Mutations in a nanobody against a Kutzneria antibiotic biosynthesis monooxygenase

The target is an antibiotic biosynthesis monooxygenase from Kutzneria, or possibly one domain of it: MIVVVAEILIHTGRQELFVAACRRNFEYVLKVPGCRSLRLVRGITDPACFRIVAEWENLESLTEGFFRSEEFARWREDVSDYYVDLPVVEWTVCVE

The starting nanobody, numbered sequentially along its chain: QVQLVETGGGLVQPGGSLRLSCAASGFNFSSALMGWARQVPGKGLEWVSYILLGEFTVYQDSVKGRFTISRDNAKSTVYLQMNSLKPEDTAVYYCATATLNFFVGLTFTSWGQGTQVTVSS

Modelled complex:
């Protein structure tokens, strides 16, 4: 299980639009083979800071599946303009 | 500076085996996504295999079951064990680093000078 954690800063005034764009895209990305979960979380102490937490079955599903998919292209088109700066992304594995 | 040095190429008959090595320096090897690509005569550059964290591996369909990628973090070295070699595997093999980028996906970023693998009877 690969867990991707993307930390994303969104300007005040764009945060609700960003949340709506994420909700629309989560329906499609969740259907990509190997996507096990998607969650958008928002900072309590810094509400401009959001995190997307995604679970992928394996590296191939992420790299050869999702990154090559129309769903990834749509995600970039719909949400990347809201970012203050490039997301800080961590690529992690589940530890049981 | 990132440096990648491939070794282990050579001439081998069809059905034979070779083990490629890539010595890496100039970056945090243990956390890097490492891979192999090959320049096939007349066909351009194609990716072959890559590995993250020593356990998450991906292979091009044409090499699945025949090639095995591995890494030794203590030696900062990535390997490609190539078994059941075919004439179609003849190529210059390059070691590469890659990054996962939220905007563009997987990008191979730094390359070695390559090592020739020739499979002929």
């Amino acid at each position: 299980m690969i867990v991707v954690v993307a930390e994303i800063l969104i300007h005040t005034g764009r945060q609700e639009l960003f949340v709506a764009a994420c909700r629309r895209n989560f329906e499609y990305v969740l259907k990509v083979p190997g996507c096990r979960s998607l969650r958008l979380v928002r900072g309590i102490t810094d509400p401009a800071c959001f995190r997307i937490v995604a679970e992928w079955e394996n590296l191939e599903s992420l790299t050869e599946g999702f990154f090559r998919s129309e769903e990834f292209a749509r995600w970039r088109e719909d949400v990347s303009d809201y970012y203050v700066d490039l997301p800080v992304v961590e690529w992690t594995v589940c530890v049981e | 500076q990132v440096q990648l040095v491939e070794t282990g190429g050579g001439l081998v008959q069809p059905g034979g085996s070779l083990r490629l090595s890539c010595a890496a320096s100039g970056f945090n090897f243990s956390s890097a996504l490492m891979g192999w690509a090959r320049q096939v005569p007349g066909k351009g550059l194609e990716w072959v295999s890559y590995i993250l964290l020593g356990e998450f591996t991906v292979y091009q369909d044409s090499v699945k079951g025949r090639f095995t990628i591995s890494r030794d973090n203590a030696k900062s070295t990535v390997y490609l064990q190539m078994n059941s070699l075919k004439p179609e595997d003849t190529a210059v093999y390059y070691c590469a680093t890659a990054t996962l980028n939220f905007f563009v996906g997987l990008t191979f970023t730094s390359w070695g000078q390559g090592t020739q693998v020739t499979v002929s009877s």

All structures and effects described here come from comparing computer predictions, and none has been measured.

The first step makes Y50→A + L106→I in the binder. Y50, in CDR2, rests against target L59, T63 and E64 and hydrogen bonds to the last two, while L106, in CDR3, only grazes target E64 and F67. Predicted binding is weaker, and the model no longer places the binder with confidence. Losing the tyrosine's ring and hydroxyl is the likelier cause, though the two mutations cannot be separated.

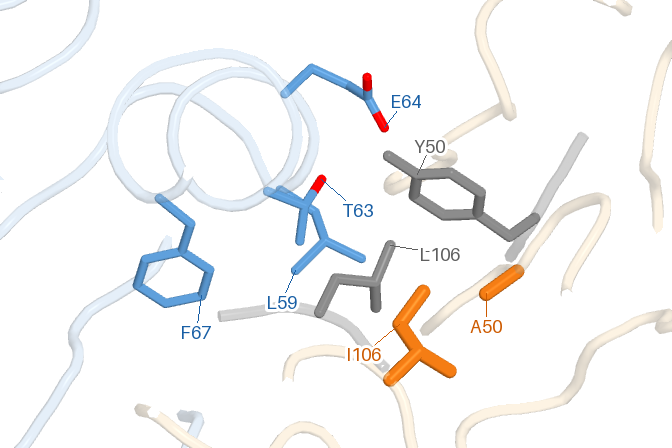
Y50→A + L106→I beside target L59, T63, E64 and F67, with old side chains gray, new ones orange and target residues blue. Each close-up shows one of several predicted models, with close polar atoms joined by dashes; the description keeps to bonds found in a majority of the models.

F56→P replaces a CDR2 ring that lies on target I2, L59 and V93. The mutation is predicted to be deleterious, and no reliable pose emerges. Proline removes the aromatic surface, but it also restricts the backbone, which may distort the loop.

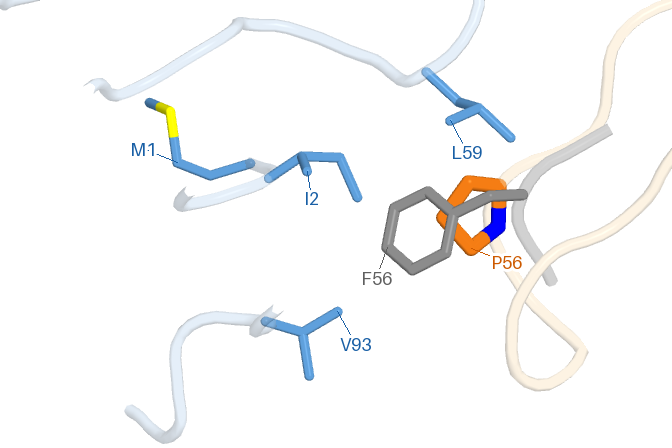
F56→P with target M1, I2, L59 and V93.

Also in CDR2, L52→I alters a leucine that touches target L59. Predicted affinity is lower, and the pose becomes uncertain. The two residues are equally large and similarly hydrophobic, so isoleucine's branch next to the backbone may be what fits poorly.

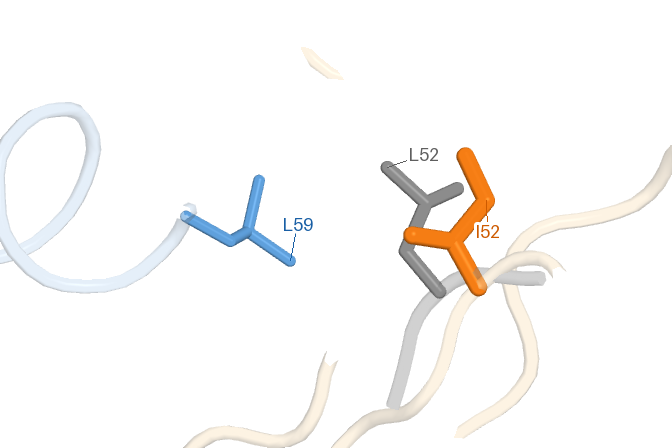
L52→I with target L59.

Y50→R + N101→R changes the tyrosine on target L59, T63 and E64 along with a CDR3 asparagine that brushes target F72 and W91. The pair is inferior by the score and yields no dependable complex. Arginine might seem a partner for target E64, but both new charges are introduced near hydrophobic surface, and either could be responsible. The starting sequence remains the working design.

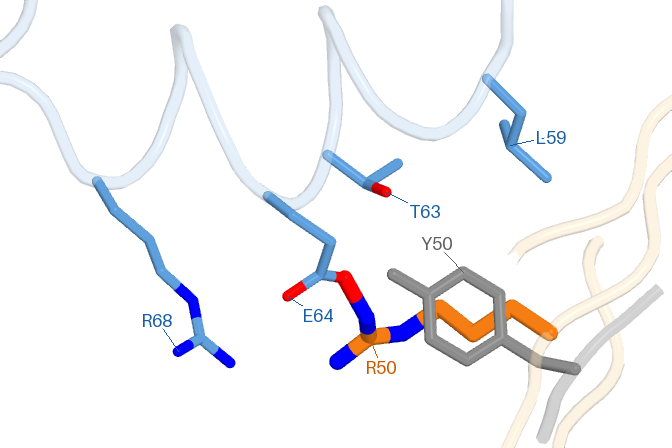
Y50→R with target L59, T63, E64 and R68.

T107→E changes a CDR3 residue that has no lasting contact with the target. Predicted binding is much stronger, and this becomes the working design. The glutamate makes no steady contact either. Elsewhere, binder L33 and L52 gain packing on target W91 and binder L100 reaches target V89, while binder F103 loses target P87. The effect appears indirect, perhaps acting through the way CDR3 sits.

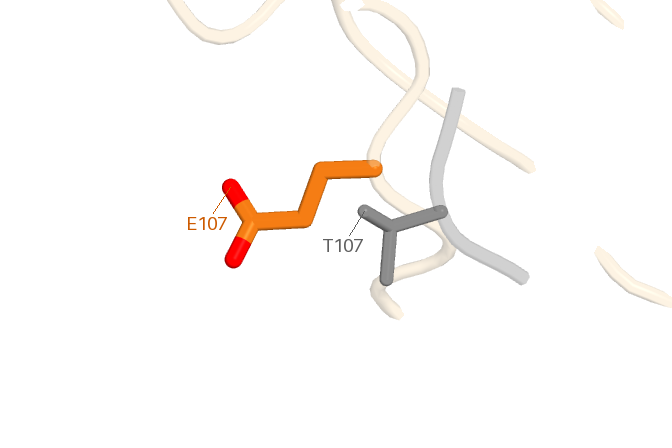
T107→E, with no target residue near enough to draw.

F102→W enlarges a CDR3 ring that at this stage lies among target I8, V79, Y83, P87 and V89. The mutation is predicted to be neutral, so phenylalanine stays. Tryptophan keeps most of those neighbors and trades V79 for W75 and R76. The pocket seems to have room for the larger ring without rewarding it.

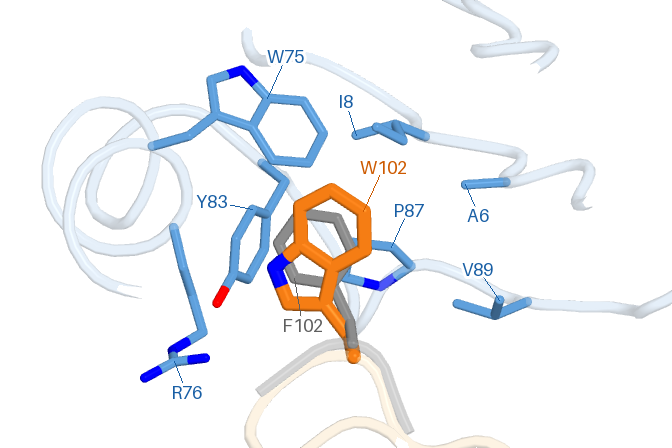
F102→W with target A6, I8, W75, R76, Y83, P87 and V89.

A98→G removes a methyl group from CDR3, at a position with no persistent target contact. Predicted affinity is higher, and G98 joins the working design. The glycine also stays clear of the target, but the pose shifts. Binder L100 gains a backbone hydrogen bond to target W91, and binder N101 now lies against target L86 and hydrogen bonds to the backbone of P87. In exchange, binder L33 leaves target W91, and L100 gives up its packing on target V89 and E90. Glycine's flexibility probably lets the loop settle into this arrangement.

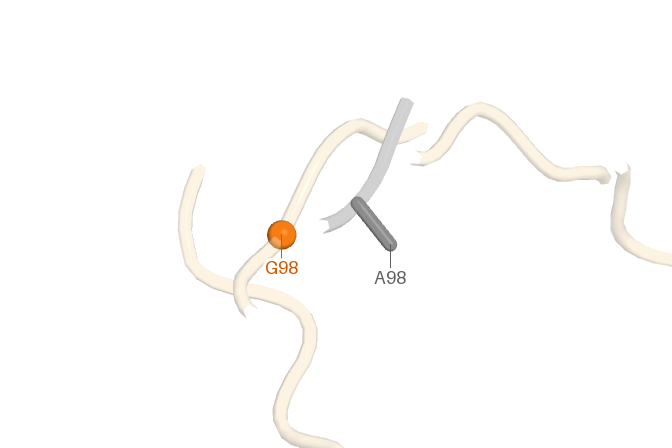
A98→G, with no target residue within drawing range.

V104→D puts a charge in place of a CDR3 valine that leans on target L86. Predicted binding is much weaker. The aspartate makes only a glancing contact with target R76, binder N101 loses its hold on target L86 and P87, and binder F102 loses target V4. A nearby arginine apparently cannot compensate for the lost hydrophobic contact and the disturbed loop.

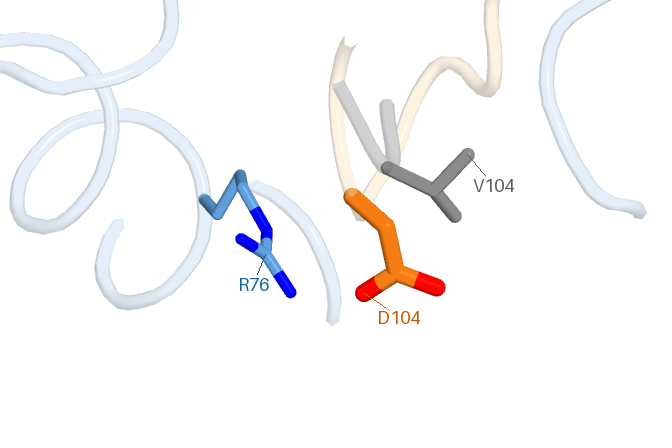
V104→D with target R76, the old binder laid onto the new pose.

Y50→I acts on the CDR2 tyrosine, which now packs against target L59 and T63 and hydrogen bonds to T63 and E64. This step is inferior by the score. Isoleucine preserves the packing on both residues but forms neither hydrogen bond, and binder F102 loses target L62. Hydrophobic bulk alone seems insufficient here, which points to a role for the tyrosine's hydroxyl.

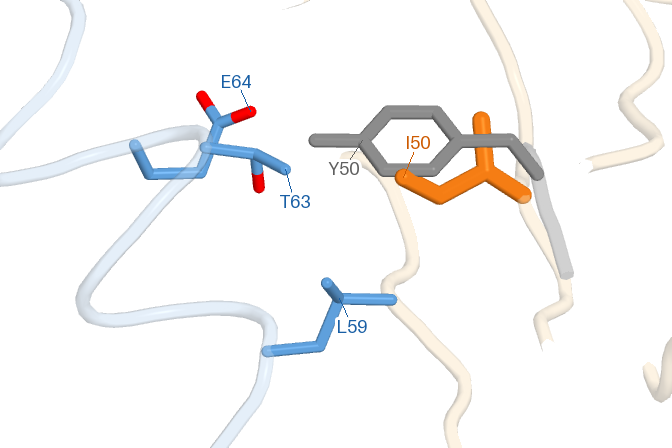
Y50→I with target L59, T63 and E64.

L100→Y replaces the CDR3 leucine that sits against target F67 and W91 and bonds to W91 through the backbone. It is predicted to be strongly deleterious, and the model finds no convincing placement. The space by these two target rings may be too tight for tyrosine, or too nonpolar for its hydroxyl.

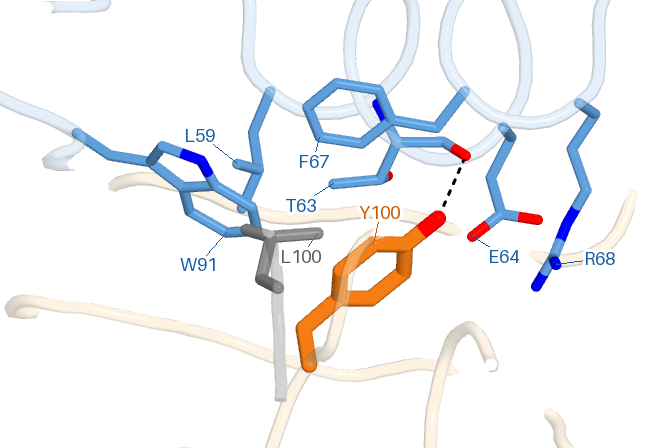
L100→Y with target L59, T63, E64, F67, R68 and W91.

The next step combines Y50→E + F102→W. Y50 holds target L59, T63 and E64 as before. In the shifted pose, F102 occupies a different pocket, formed by target V4, W56, L62, F66, W75 and V89, and makes a backbone hydrogen bond to W75. Predicted affinity is far lower. E50 keeps a hydrogen bond to target T63 but loses the packing and brings its negative charge close to target E64. W102 reaches target V29, L38 and A54 while losing L62, V89 and the backbone bond, and binder N101 leaves target L86. Charge repulsion is a plausible cause, but the tryptophan may contribute, since its earlier neutral result came in another pose.

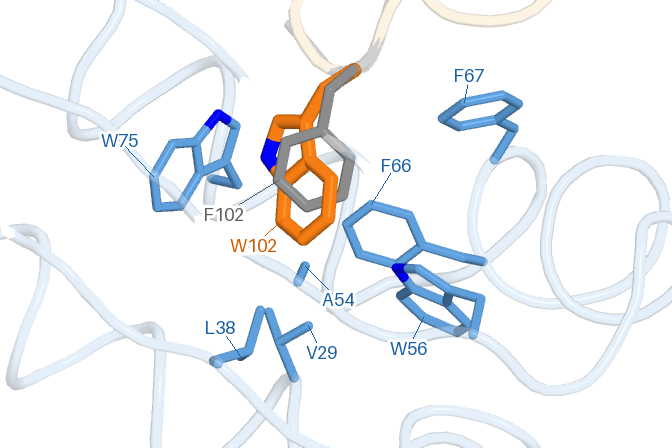
F102→W with target V29, L38, A54, W56, F66, F67 and W75.

G105→L adds a side chain to a CDR3 glycine that just skims target F67 and F72. Predicted binding is much weaker, with no trustworthy pose. Leucine could in principle pack on those rings, but there may be no room for it, or the loop may need a backbone shape that glycine adopts most easily.

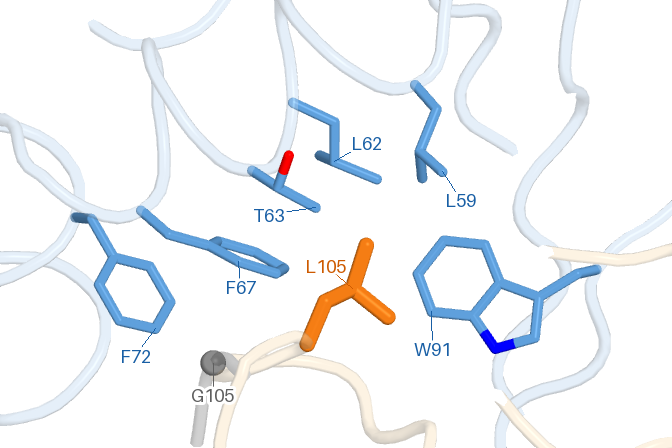
G105→L laid onto the earlier design's pose, with target L59, L62, T63, F67, F72 and W91.

V58→N + L100→Y changes a CDR2 valine resting on target L59 and E60, together with the leucine on target F67 and W91. The combination is far inferior by the score, and the binder's position is unresolved. L100→Y alone has a similar effect, so this step says little about N58.

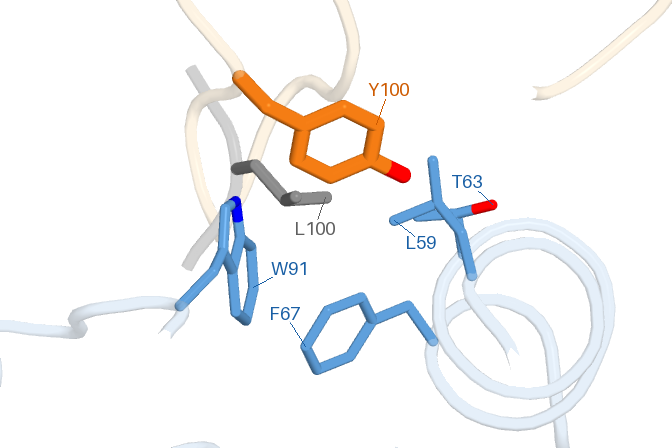
L100→Y with target L59, T63, F67 and W91.

G54→E + F56→N changes two CDR2 residues. G54 has no regular target contact, and F56 covers target I2, L59 and V93. The pair is predicted to be beneficial and enters the working design. E54 stays off the target, while N56 retains I2 and L59 and lets go of V93. The contacts do not explain the gain, and neither mutation can take the credit alone. The ring at 56 is dispensable in this setting, which suggests that the earlier proline's problem was its backbone.

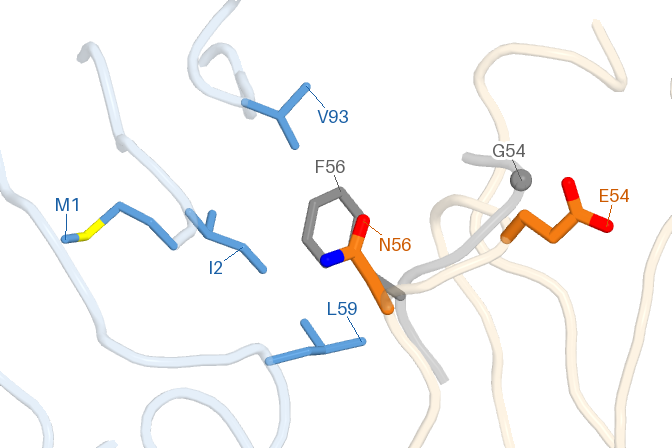
G54→E + F56→N with target M1, I2, L59 and V93.

A32→S adds a hydroxyl to a CDR1 residue that does not engage the target. Predicted affinity is essentially unchanged, and alanine is kept. Serine forms no stable contact either, consistent with a small change outside the interface.

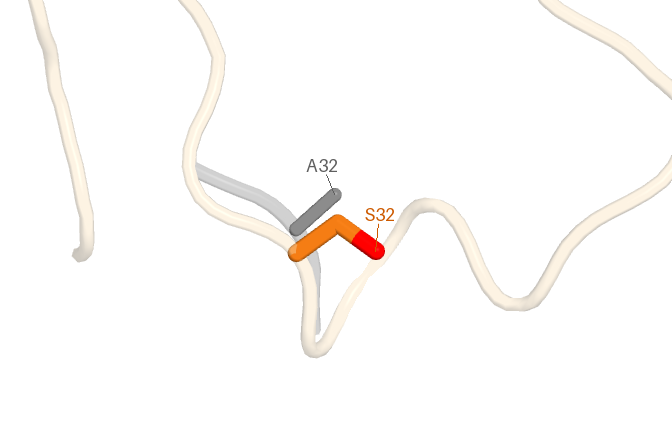
A32→S, with no target residue close enough to show.

L53→N replaces a CDR2 leucine that by now only lightly touches target V93. Predicted binding is stronger, and the mutation is carried forward. The asparagine has no sustained target contact, so no new interaction accounts for the gain. A polar residue may simply suit this edge of the interface better than a little-used hydrophobic one.

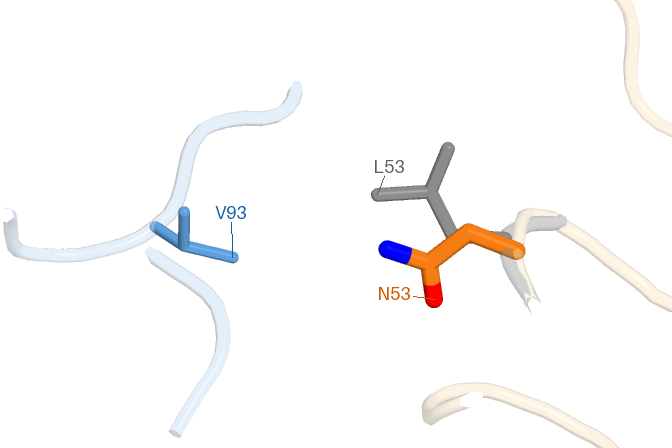
L53→N with target V93.

F103→A removes a CDR3 ring now enclosed by target A6, I8, W75, V79, Y83, P87 and V89, much the same pocket that F102 filled earlier. The mutation is predicted to be highly deleterious. Alanine makes only faint contact with target F72, R76, S80 and L86. The hydrogen bonds from binder L100 to target W91 and from binder N101 to target P87 disappear, as does N101's packing on target V89. New packing by binder N56, L100 and F102 does not make up for this. The ring probably both fills the pocket and holds the loop in place.

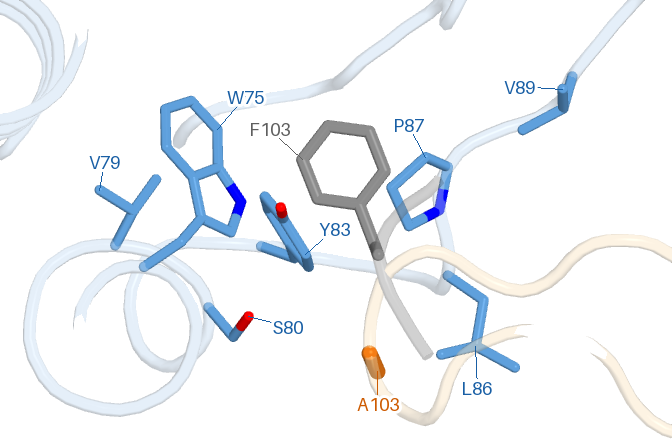
F103→A with target W75, V79, S80, Y83, L86, P87 and V89.

F103→I puts a branched aliphatic residue in place of the same enclosed ring. Predicted affinity is much lower. Isoleucine packs only against target Y83 and L86, with a backbone hydrogen bond to R76. Binder L100 and N101 lose the same interactions as with alanine, despite new contacts from binder L33 and N56 to target L59 and from L100 to target V89. Hydrophobicity is apparently not enough without the reach and flat shape of phenylalanine.

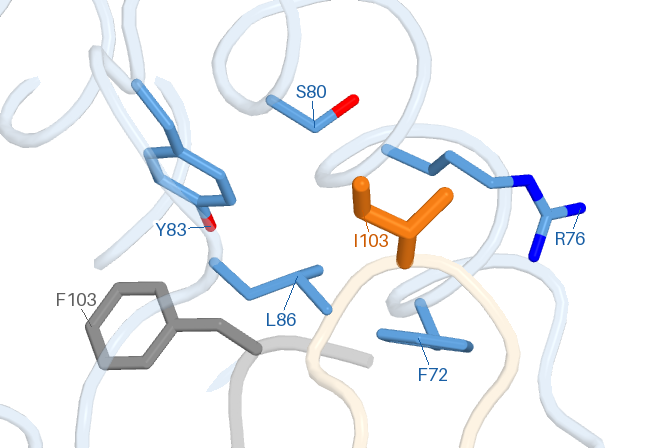
F103→I with target F72, R76, S80, Y83 and L86, the old binder laid onto the new pose.

The best design carries L53→N + G54→E + F56→N + A98→G + T107→E. Its interface is modelled with confidence, and its predicted binding is much stronger than that of the starting nanobody. Its sequence is: QVQLVETGGGLVQPGGSLRLSCAASGFNFSSALMGWARQVPGKGLEWVSYILNEENTVYQDSVKGRFTISRDNAKSTVYLQMNSLKPEDTAVYYCATGTLNFFVGLEFTSWGQGTQVTVSS

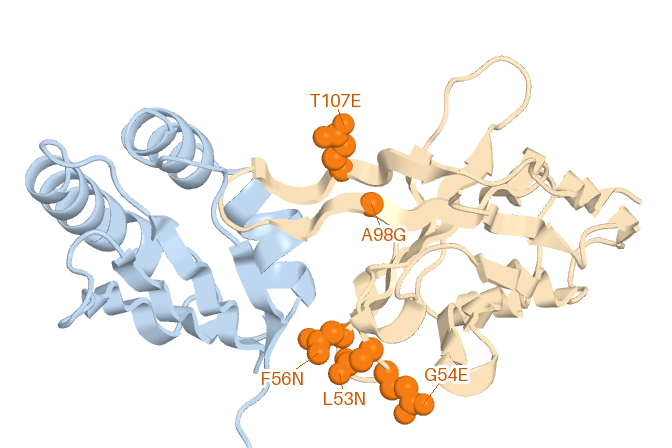
The whole final complex, with the target pale blue, the binder pale orange and the side chains that differ from the start as orange spheres.

The predictions favor a binder that fills two neighboring hydrophobic pockets with aromatic rings from CDR3. Binder F103 takes the one lined by target A6, I8, V79, Y83 and P87, and binder F102 takes the one lined by target V4, W56, L62 and F66, with target W75 and V89 touching both. Around them, the binder does best with leucine at 100 against target F67 and W91, valine at 104 against target L86, and glycine at 105. Hydrogen bonds from binder N101 to the target P87 backbone and from the binder L100 backbone to target W91 help position the loop.

At the target helix bearing L59, E60, T63 and E64, the predictions favor binder Y50, which both packs and hydrogen bonds. Binder W47 and V58 add packing, and binder K64 forms a salt bridge with target E60, though none of these three is tested alone. Nearby, binder L52 rests on target W91. The gains come from positions with little or no direct contact: glycine at 98, glutamate at 107, asparagine at 53, and the E54 and N56 pair. The predictions argue against shrinking F103, adding bulk at 100 or 105, placing aspartate at 104, isoleucine at 52 or proline at 56, and giving up the tyrosine at 50.